Mutating a minibinder against a bacterial Clp ATPase domain

The target is a bacterial Clp ATPase C-terminal domain-containing protein.

Target sequence: MLSKDDLEKIVEIQLEHLSKRLREKHINVEFTDNAKKQLMDEGYDPAFGARPLKRTIQQRLENRLAAELLEGKFAPGDSIKIDADGHSFKFEKIN

Starting minibinder: SEADNDRVQNFLFDMVLEIAPVAKYLPPGLLKKLKDLQKKGQDFYAEMARKGIPFSPDQMAVMQAALKRAAELIAEEKKRIAAGKRSQ

Predicted structure:
Amino acid sequence: MLSKDDLEKIVEIQLEHLSKRLREKHINVEFTDNAKKQLMDEGYDPAFGARPLKRTIQQRLENRLAAELLEGKFAPGDSIKIDADGHSFKFEKIN
Amino acid sequence: SEADNDRVQNFLFDMVLEIAPVAKYLPPGLLKKLKDLQKKGQDFYAEMARKGIPFSPDQMAVMQAALKRAAELIAEEKKRIAAGKRSQ
């Protein structure tokens, strides 16, 4: 039985794992509450638990970051704010 | 296997994180190939996961060989970039 609080904790754990990987490469990220909420909405299925969340983070965040890093839109040393509007994620350089 | 697929996805993302500091010095053709490989790898994995179809051994071998070749090319380019900086 998963509560909303349990799902929120799982999301925060998974995002911290991603943040640590990025910080080791000198990239800082912040996640808004809207981004966390959208990940919770997209990444949880009662039948599969939090397994879709890992795939959602890969597809919605990691793939996008990878493409933007390769294109040069973001670079090591940057701080990136990740927000969401209910359908898409918004990546914005803070500095 | 599914564990192998996860390793491929993690390797693709880690590869991007390794080249990001030098991306502006990479040949445009190599950078384009790495973007295409990263996208194809992620799209292919998502498609197999969505369908519940495990990768065949042949498909996994082709993907792993492509990733190994890409890693070798990146390593060679990083050496060339570092050697150029040291010669100054």

All structures and binding effects here are model predictions, and experiments might show something different.

The first variant carries Lys35Ile and Gln42Asn in the binder's second helix, and is expected to be a much stronger binder than the start. Lys35 lay against target Leu70 and Gln42 against target Asn63, while neither replacement keeps a lasting contact. The binder shifts, bringing its Asn5 against target Arg55 and letting its Asn5 and Asp6 hydrogen-bond to target Gln58. The gain may come from this reseating of the first helix. Both mutations are carried forward.

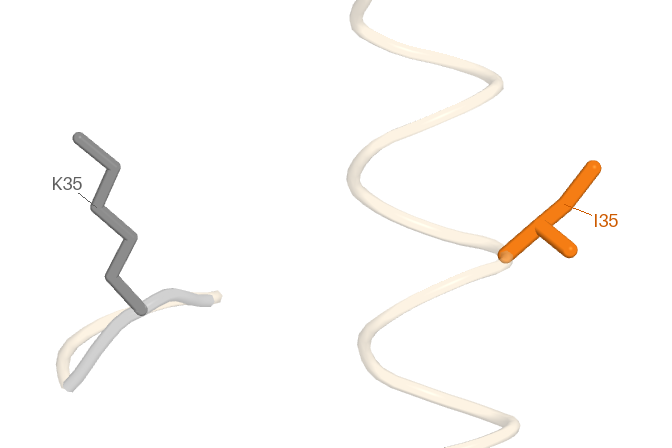
Lys35Ile with the old binder overlaid on the new pose, old side chain gray and new orange; target residues, blue in close-ups, are too distant to appear here. In every panel, a dashed line is a polar contact in that particular model; some don't hold up in repeat predictions, and the text doesn't count them.

Val62Trp and Ala65Leu, in the third helix, are predicted to be very damaging. Val62 rested on target Asn63 and Ala66, and Ala65 grazed target Leu70. The larger residues hold none of these contacts, and binder Lys24 and Tyr25 lose target Pro76. This face of the helix may have little room for extra bulk.

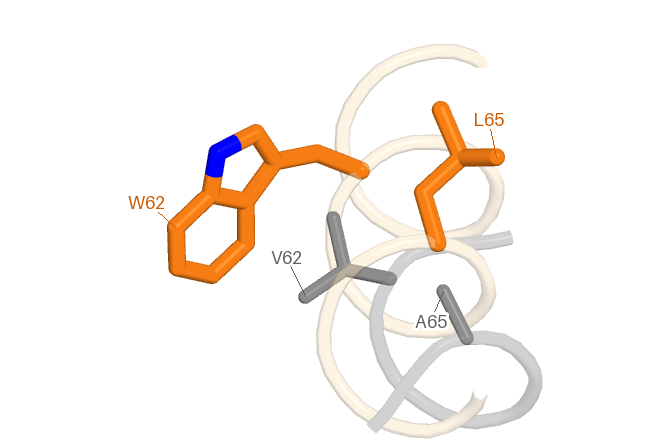
Val62Trp and Ala65Leu, with the old binder overlaid on the new pose and no target residue near enough to show.

With Leu17Glu and Lys24Ile in the first helix, the design is far inferior by the score. Leu17 lay along target Arg21 and Lys25, whose long carbon chains can shelter a hydrophobic neighbor. Glu17 keeps only Lys25, forming a salt bridge as binder Glu18 loses its own to that lysine. Ile24 cannot make the hydrogen bond that Lys24 gave to the backbone of target Pro76. The new ion pair thus seems merely to replace an old one while other contacts disappear.

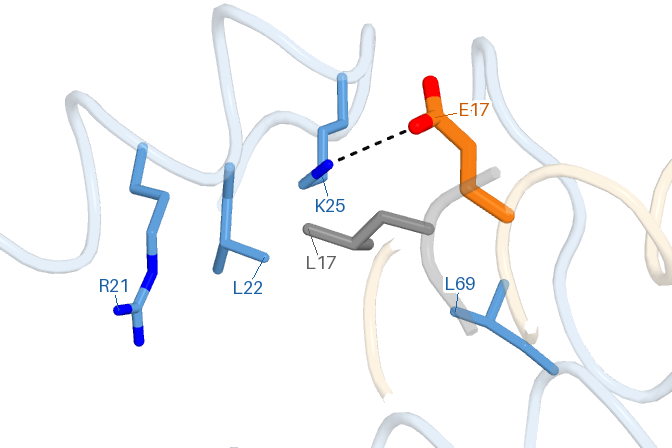
Leu17Glu beside target Arg21, Leu22, Lys25 and Leu69.

Glu2Asp and Tyr25Met, at opposite ends of the first helix, are expected to give a weaker binder. Asp2 forms a salt bridge with target Arg55, which Glu2 only brushed, but Met25 gives up the tyrosine's contact with target Pro76. Aromatic rings often sit well against proline, and that loss may outweigh the added ion pair.

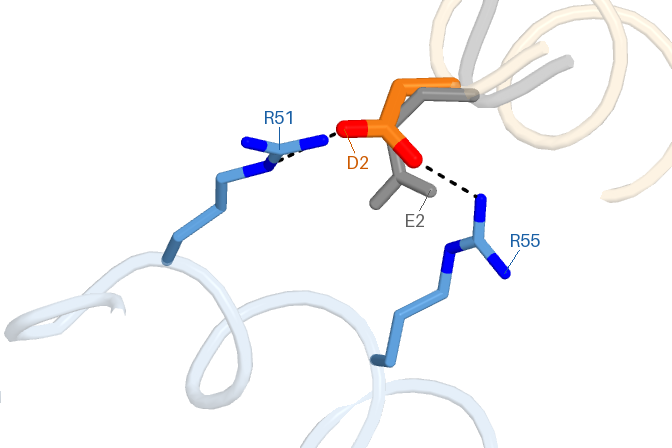
Glu2Asp with target Arg51 and Arg55.

The first-helix pair Asp14Ser and Val16Leu is predicted to be strongly damaging. Serine reduces the salt bridge with target Arg21 to a hydrogen bond. Val16 fitted among target Ala66, Leu69 and Leu70, whereas leucine, although larger, misses Leu69. The lost charge, the poorer fit or both could be responsible.

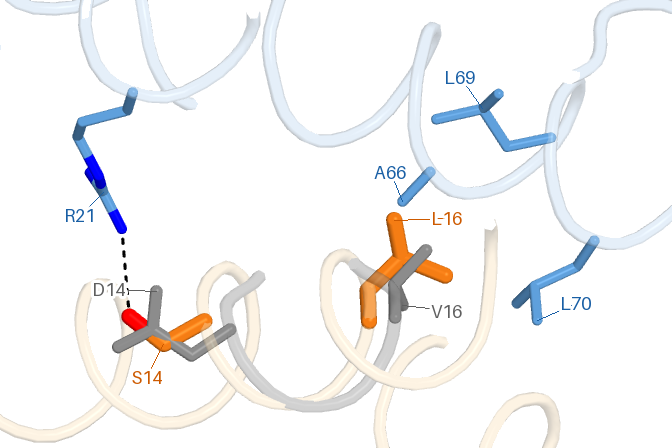
Asp14Ser and Val16Leu with target Arg21, Ala66, Leu69 and Leu70.

A variant with Asn5Trp and Ala20Trp in the first helix is far inferior by the score to the best design so far. Trp20 spreads beyond alanine's contact with target Leu69 to reach Ile27, Phe74, Ala75 and Pro76, and hydrogen-bonds to the Phe74 backbone. Trp5, however, loses the asparagine's hold on target Arg55 and Gln58. The binder moves, and its Asp6 and Gln9 lose hydrogen bonds to target Gln58, Glu62 and Asn63. More packing at one end apparently cannot repay the polar losses at the other.

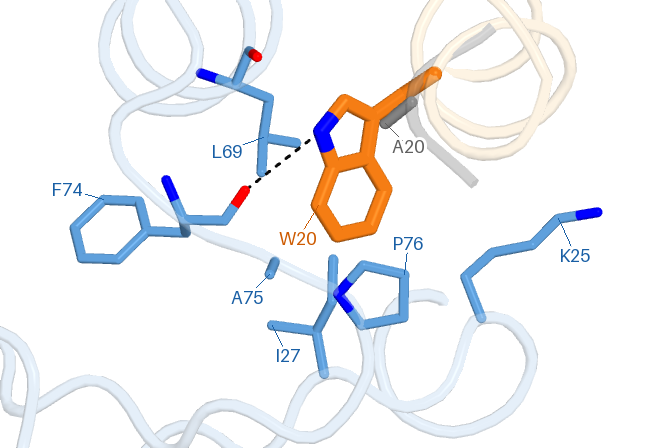
Ala20Trp among target Ile27, Leu69, Phe74, Ala75 and Pro76.

Asn10Lys in the first helix and Arg69Gly in the third are expected to make a much weaker binder. Where Asn10 only skimmed target Arg21, lysine presses a like charge close to it, which probably causes repulsion. Glycine removes the side chain that leaned on target Leu70 and hydrogen-bonded to its backbone. The pose also changes, breaking the hydrogen bonds from binder Asn5 and Asp6 to target Gln58.

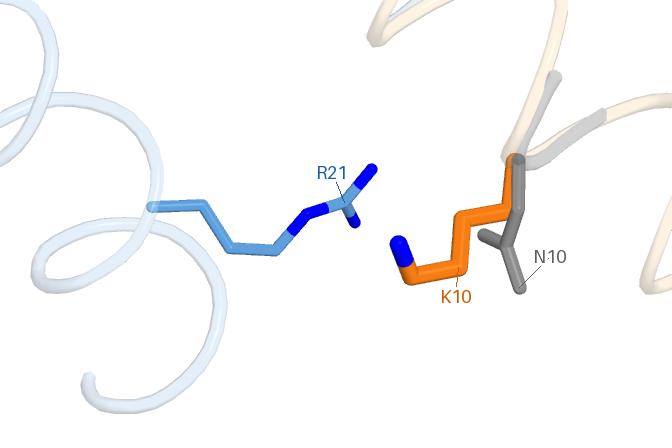
Asn10Lys next to target Arg21.

Combining Asp14Gln and Tyr25Phe in the first helix is predicted to be highly damaging. Neutral glutamine cannot keep the salt bridge to target Arg21, and Phe25 loses target Pro76 despite retaining a ring. The binder settles differently, and its Asn5 and Asp6 no longer bond to target Gln58. The missing charge is a plausible cause, though the tyrosine's hydroxyl may matter too.

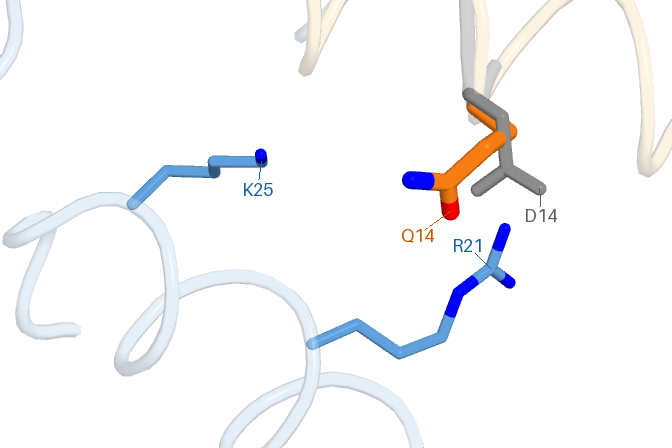
Asp14Gln with target Arg21 and Lys25.

Ile35Lys restores a starting residue in the second helix and comes with Gln38His; by the score, this variant is greatly inferior. Neither position had a persistent contact. Now Lys35 meets target Leu70 and forms a salt bridge with target Glu71, while His38 rests on target Ala66. Yet binder Asn5 and Asp6 lose their bonds to target Gln58, suggesting that engaging the second helix draws the first out of place.

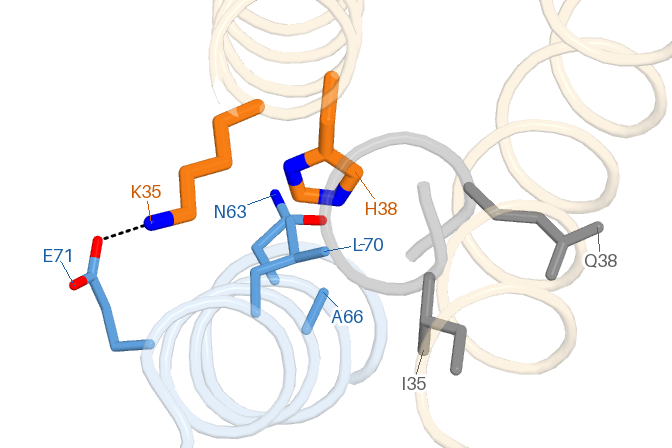
Ile35Lys and Gln38His near target Asn63, Ala66, Leu70 and Glu71, with the old binder overlaid on the new pose.

The variant with Gln9Gly and Phe13Leu in the first helix is expected to be a far weaker binder. Gln9 lay against target Gln58 and hydrogen-bonded to target Glu62 and Asn63. Glycine loses those bonds and also tends to destabilize helices. Leu13 keeps target Arg21 and Glu62 but falls short of target Leu18 and Leu22, probably leaving underfilled the hydrophobic patch that the ring covered.

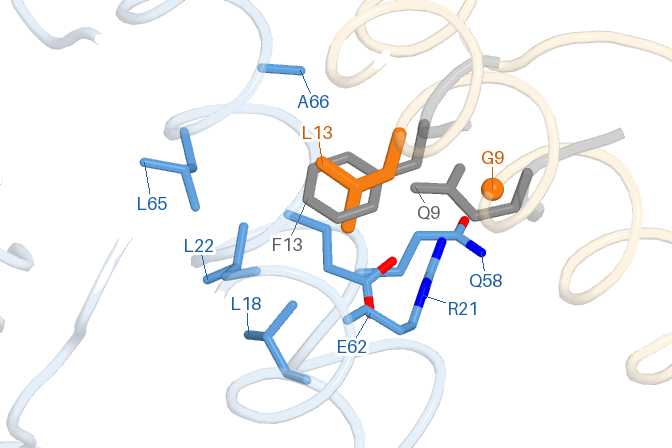
Gln9Gly and Phe13Leu with target Leu18, Arg21, Leu22, Gln58 and Glu62.

Near the binder's N-terminus, Glu2Lys and Asp6Val are predicted to be severely damaging. Glu2 had only a glancing contact with target Arg55, and lysine has no lasting one. Valine forfeits Asp6's salt bridge to target Lys54 and hydrogen bond to target Gln58, and the binder repositions. Removing acids and adding a base probably suits this positively charged part of the target poorly.

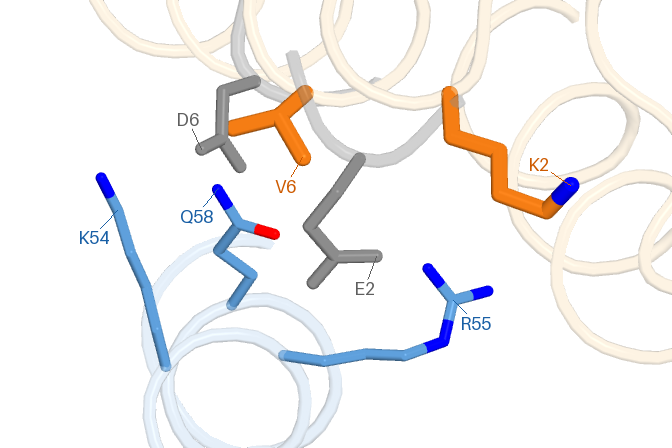
Glu2Lys and Asp6Val with target Lys54, Arg55 and Gln58.

Asp58Glu and Val62Phe, in the third helix, leave the design far inferior by the score. Glu58 loses a marginal contact with target Asn63, and Phe62 loses valine's seat on target Asn63 and Ala66. In the altered pose the second helix meets the target, while binder Asn5 and Asp6 lose their bonds to target Gln58. As with tryptophan, an aromatic ring at binder position 62 seems too bulky.

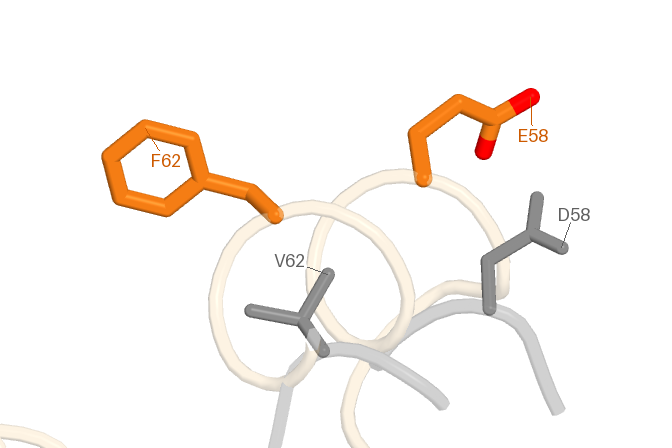
Asp58Glu and Val62Phe, with the old binder overlaid on the new pose and no target residue within drawing range.

Glu18Tyr in the first helix and Asn42Arg in the second are predicted to be highly advantageous. Tyr18 gives up a salt bridge with target Lys25 without finding a regular partner, and position 42 has no stable contact before or after. Binder Ala20 moves from target Leu69 to Pro76. These contacts do not explain the gain, and neither mutation can be credited alone. This becomes the best design so far, and both are carried forward.

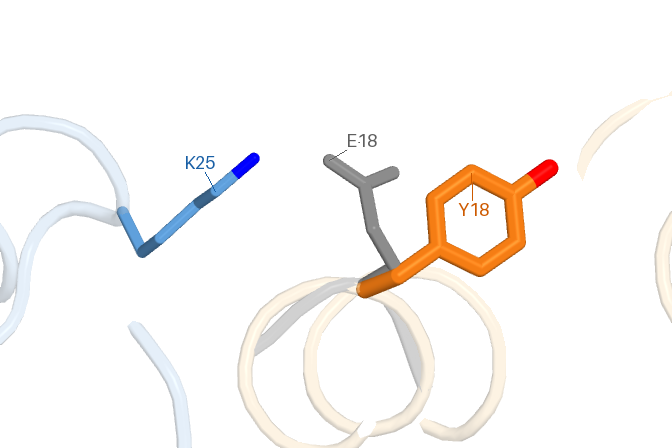
Glu18Tyr beside target Lys25.

Adding Glu2Asp and Ala20Leu to that design's first helix is expected to yield a weaker binder. Asp2 turns a faint contact with target Arg55 into a salt bridge and a backbone hydrogen bond, and Leu20 reaches target Leu69 as well as Pro76. However, binder Pro21 and Tyr25 come off Pro76, and binder Arg69 loses its bond to the backbone of target Leu70. A larger residue at position 20 may win contacts at the expense of others, as tryptophan perhaps did.

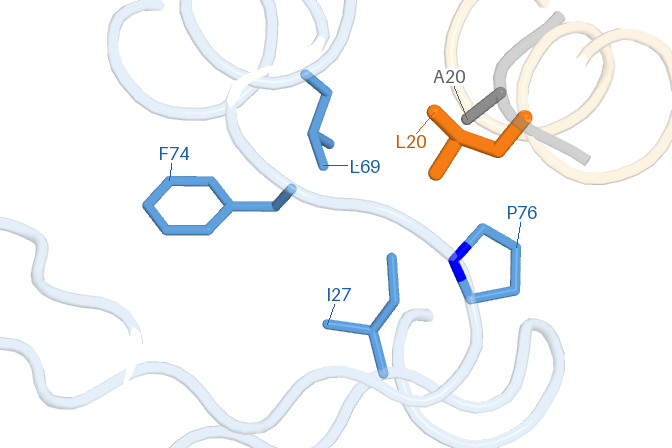
Ala20Leu with target Ile27, Leu69, Phe74 and Pro76.

Phe13Gly and Asp14Glu, midway along the first helix, are predicted to be very damaging. Glycine abandons the ring's contacts with target Leu18, Arg21, Leu22, Glu62 and Ala66. Glu14 keeps the negative charge but pairs with target Lys25 instead of Arg21. Losing the ring is probably the larger cost, although the variant does not separate the two.

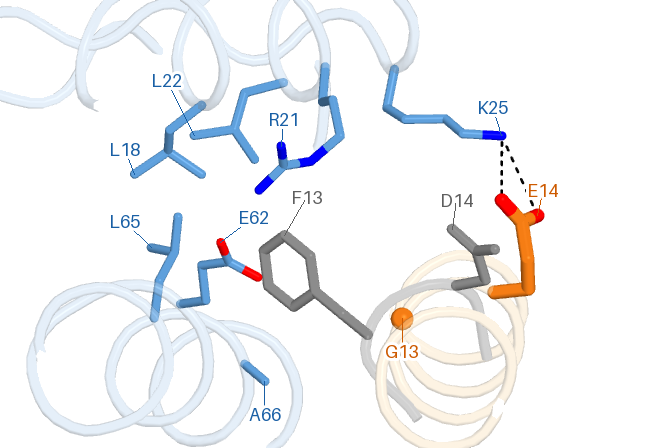
Phe13Gly and Asp14Glu with target Leu18, Arg21, Leu22, Lys25, Glu62 and Ala66.

Asn10Glu in the first helix and Val62Ile in the third are predicted to be tolerated, about level with the best design so far, which stays unchanged. In that design Asn10 hydrogen-bonds to target Arg21, which glutamate only brushes despite its complementary charge. Isoleucine, branched and aliphatic like valine, preserves the contacts with target Asn63 and Ala66 that the aromatic residues lost.

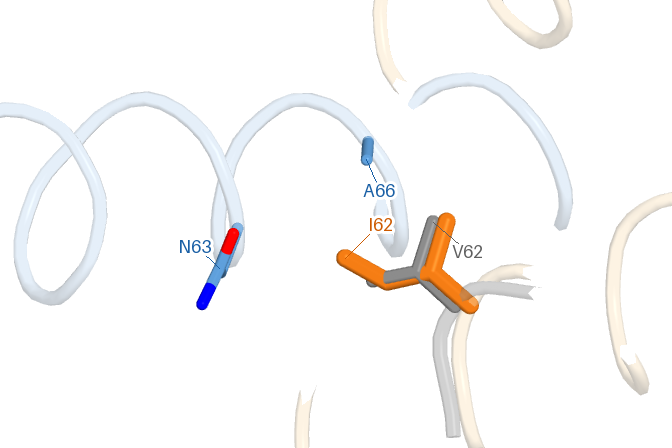
Val62Ile with target Asn63 and Ala66.

A variant with Leu17Trp in the first helix and Arg69Trp in the third is expected to be a much weaker binder. Leu17 lay along target Arg21 and Lys25, and Arg69 held target Leu70 through packing and a hydrogen bond to its backbone. The new complex cannot be placed reliably, so its contacts are unknown, and crowding by the large rings is only a guess.

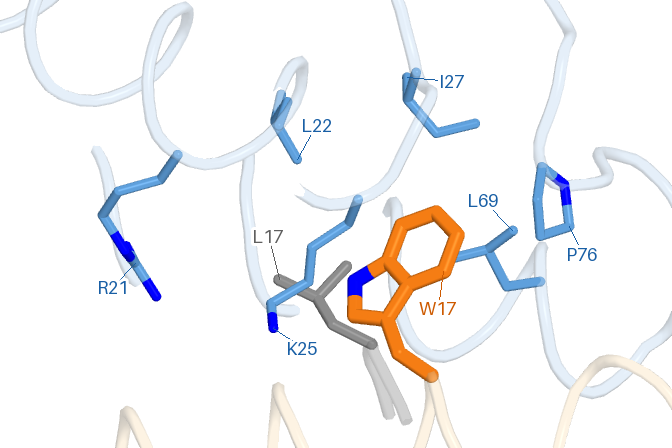
Leu17Trp with target Arg21, Leu22, Lys25, Ile27, Leu69 and Pro76.

The best design overall carries Glu18Tyr, Lys35Ile and Gln42Arg relative to the start. It is expected to be a much stronger binder, and its interface is predicted with confidence.

Final sequence: SEADNDRVQNFLFDMVLYIAPVAKYLPPGLLKKLIDLQKKGRDFYAEMARKGIPFSPDQMAVMQAALKRAAELIAEEKKRIAAGKRSQ

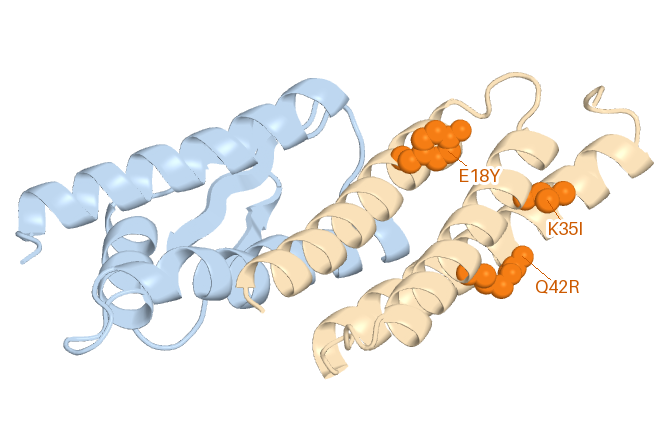
The final complex, with the target pale blue, the binder pale orange and the side chains that differ from the start as orange spheres.

The predictions favor a binder whose first helix carries most of the interface, though the paired mutations make each position's preference an inference. Polar binder residues Asn5, Asp6 and Gln9 serve target Lys54, Arg55, Gln58, Glu62 and Asn63. In the middle, the binder's aromatic Phe13 covers target Leu18 and Leu22, its short acid Asp14 pairs with target Arg21, and its aliphatic Leu17 lies along target Arg21 and Lys25. Hydrophobic binder Val16 and Ile19 meet the patch around target Leu70, while the binder's small Ala20, with Pro21, Lys24 and Tyr25, surrounds target Pro76. In the third helix, the predictions favor valine or isoleucine at position 62, and arginine at 69 to bond to the backbone of target Leu70.

They disfavor bulky residues at binder positions 17, 20 and 62, a smaller one at 13, loss of aspartate at 6 or 14, and positive charge facing target Arg21. They also favor leaving binder positions 35 and 42 without a fixed hold on the target, since added contacts appear not to pay when the first helix loses its hydrogen bonds to target Gln58.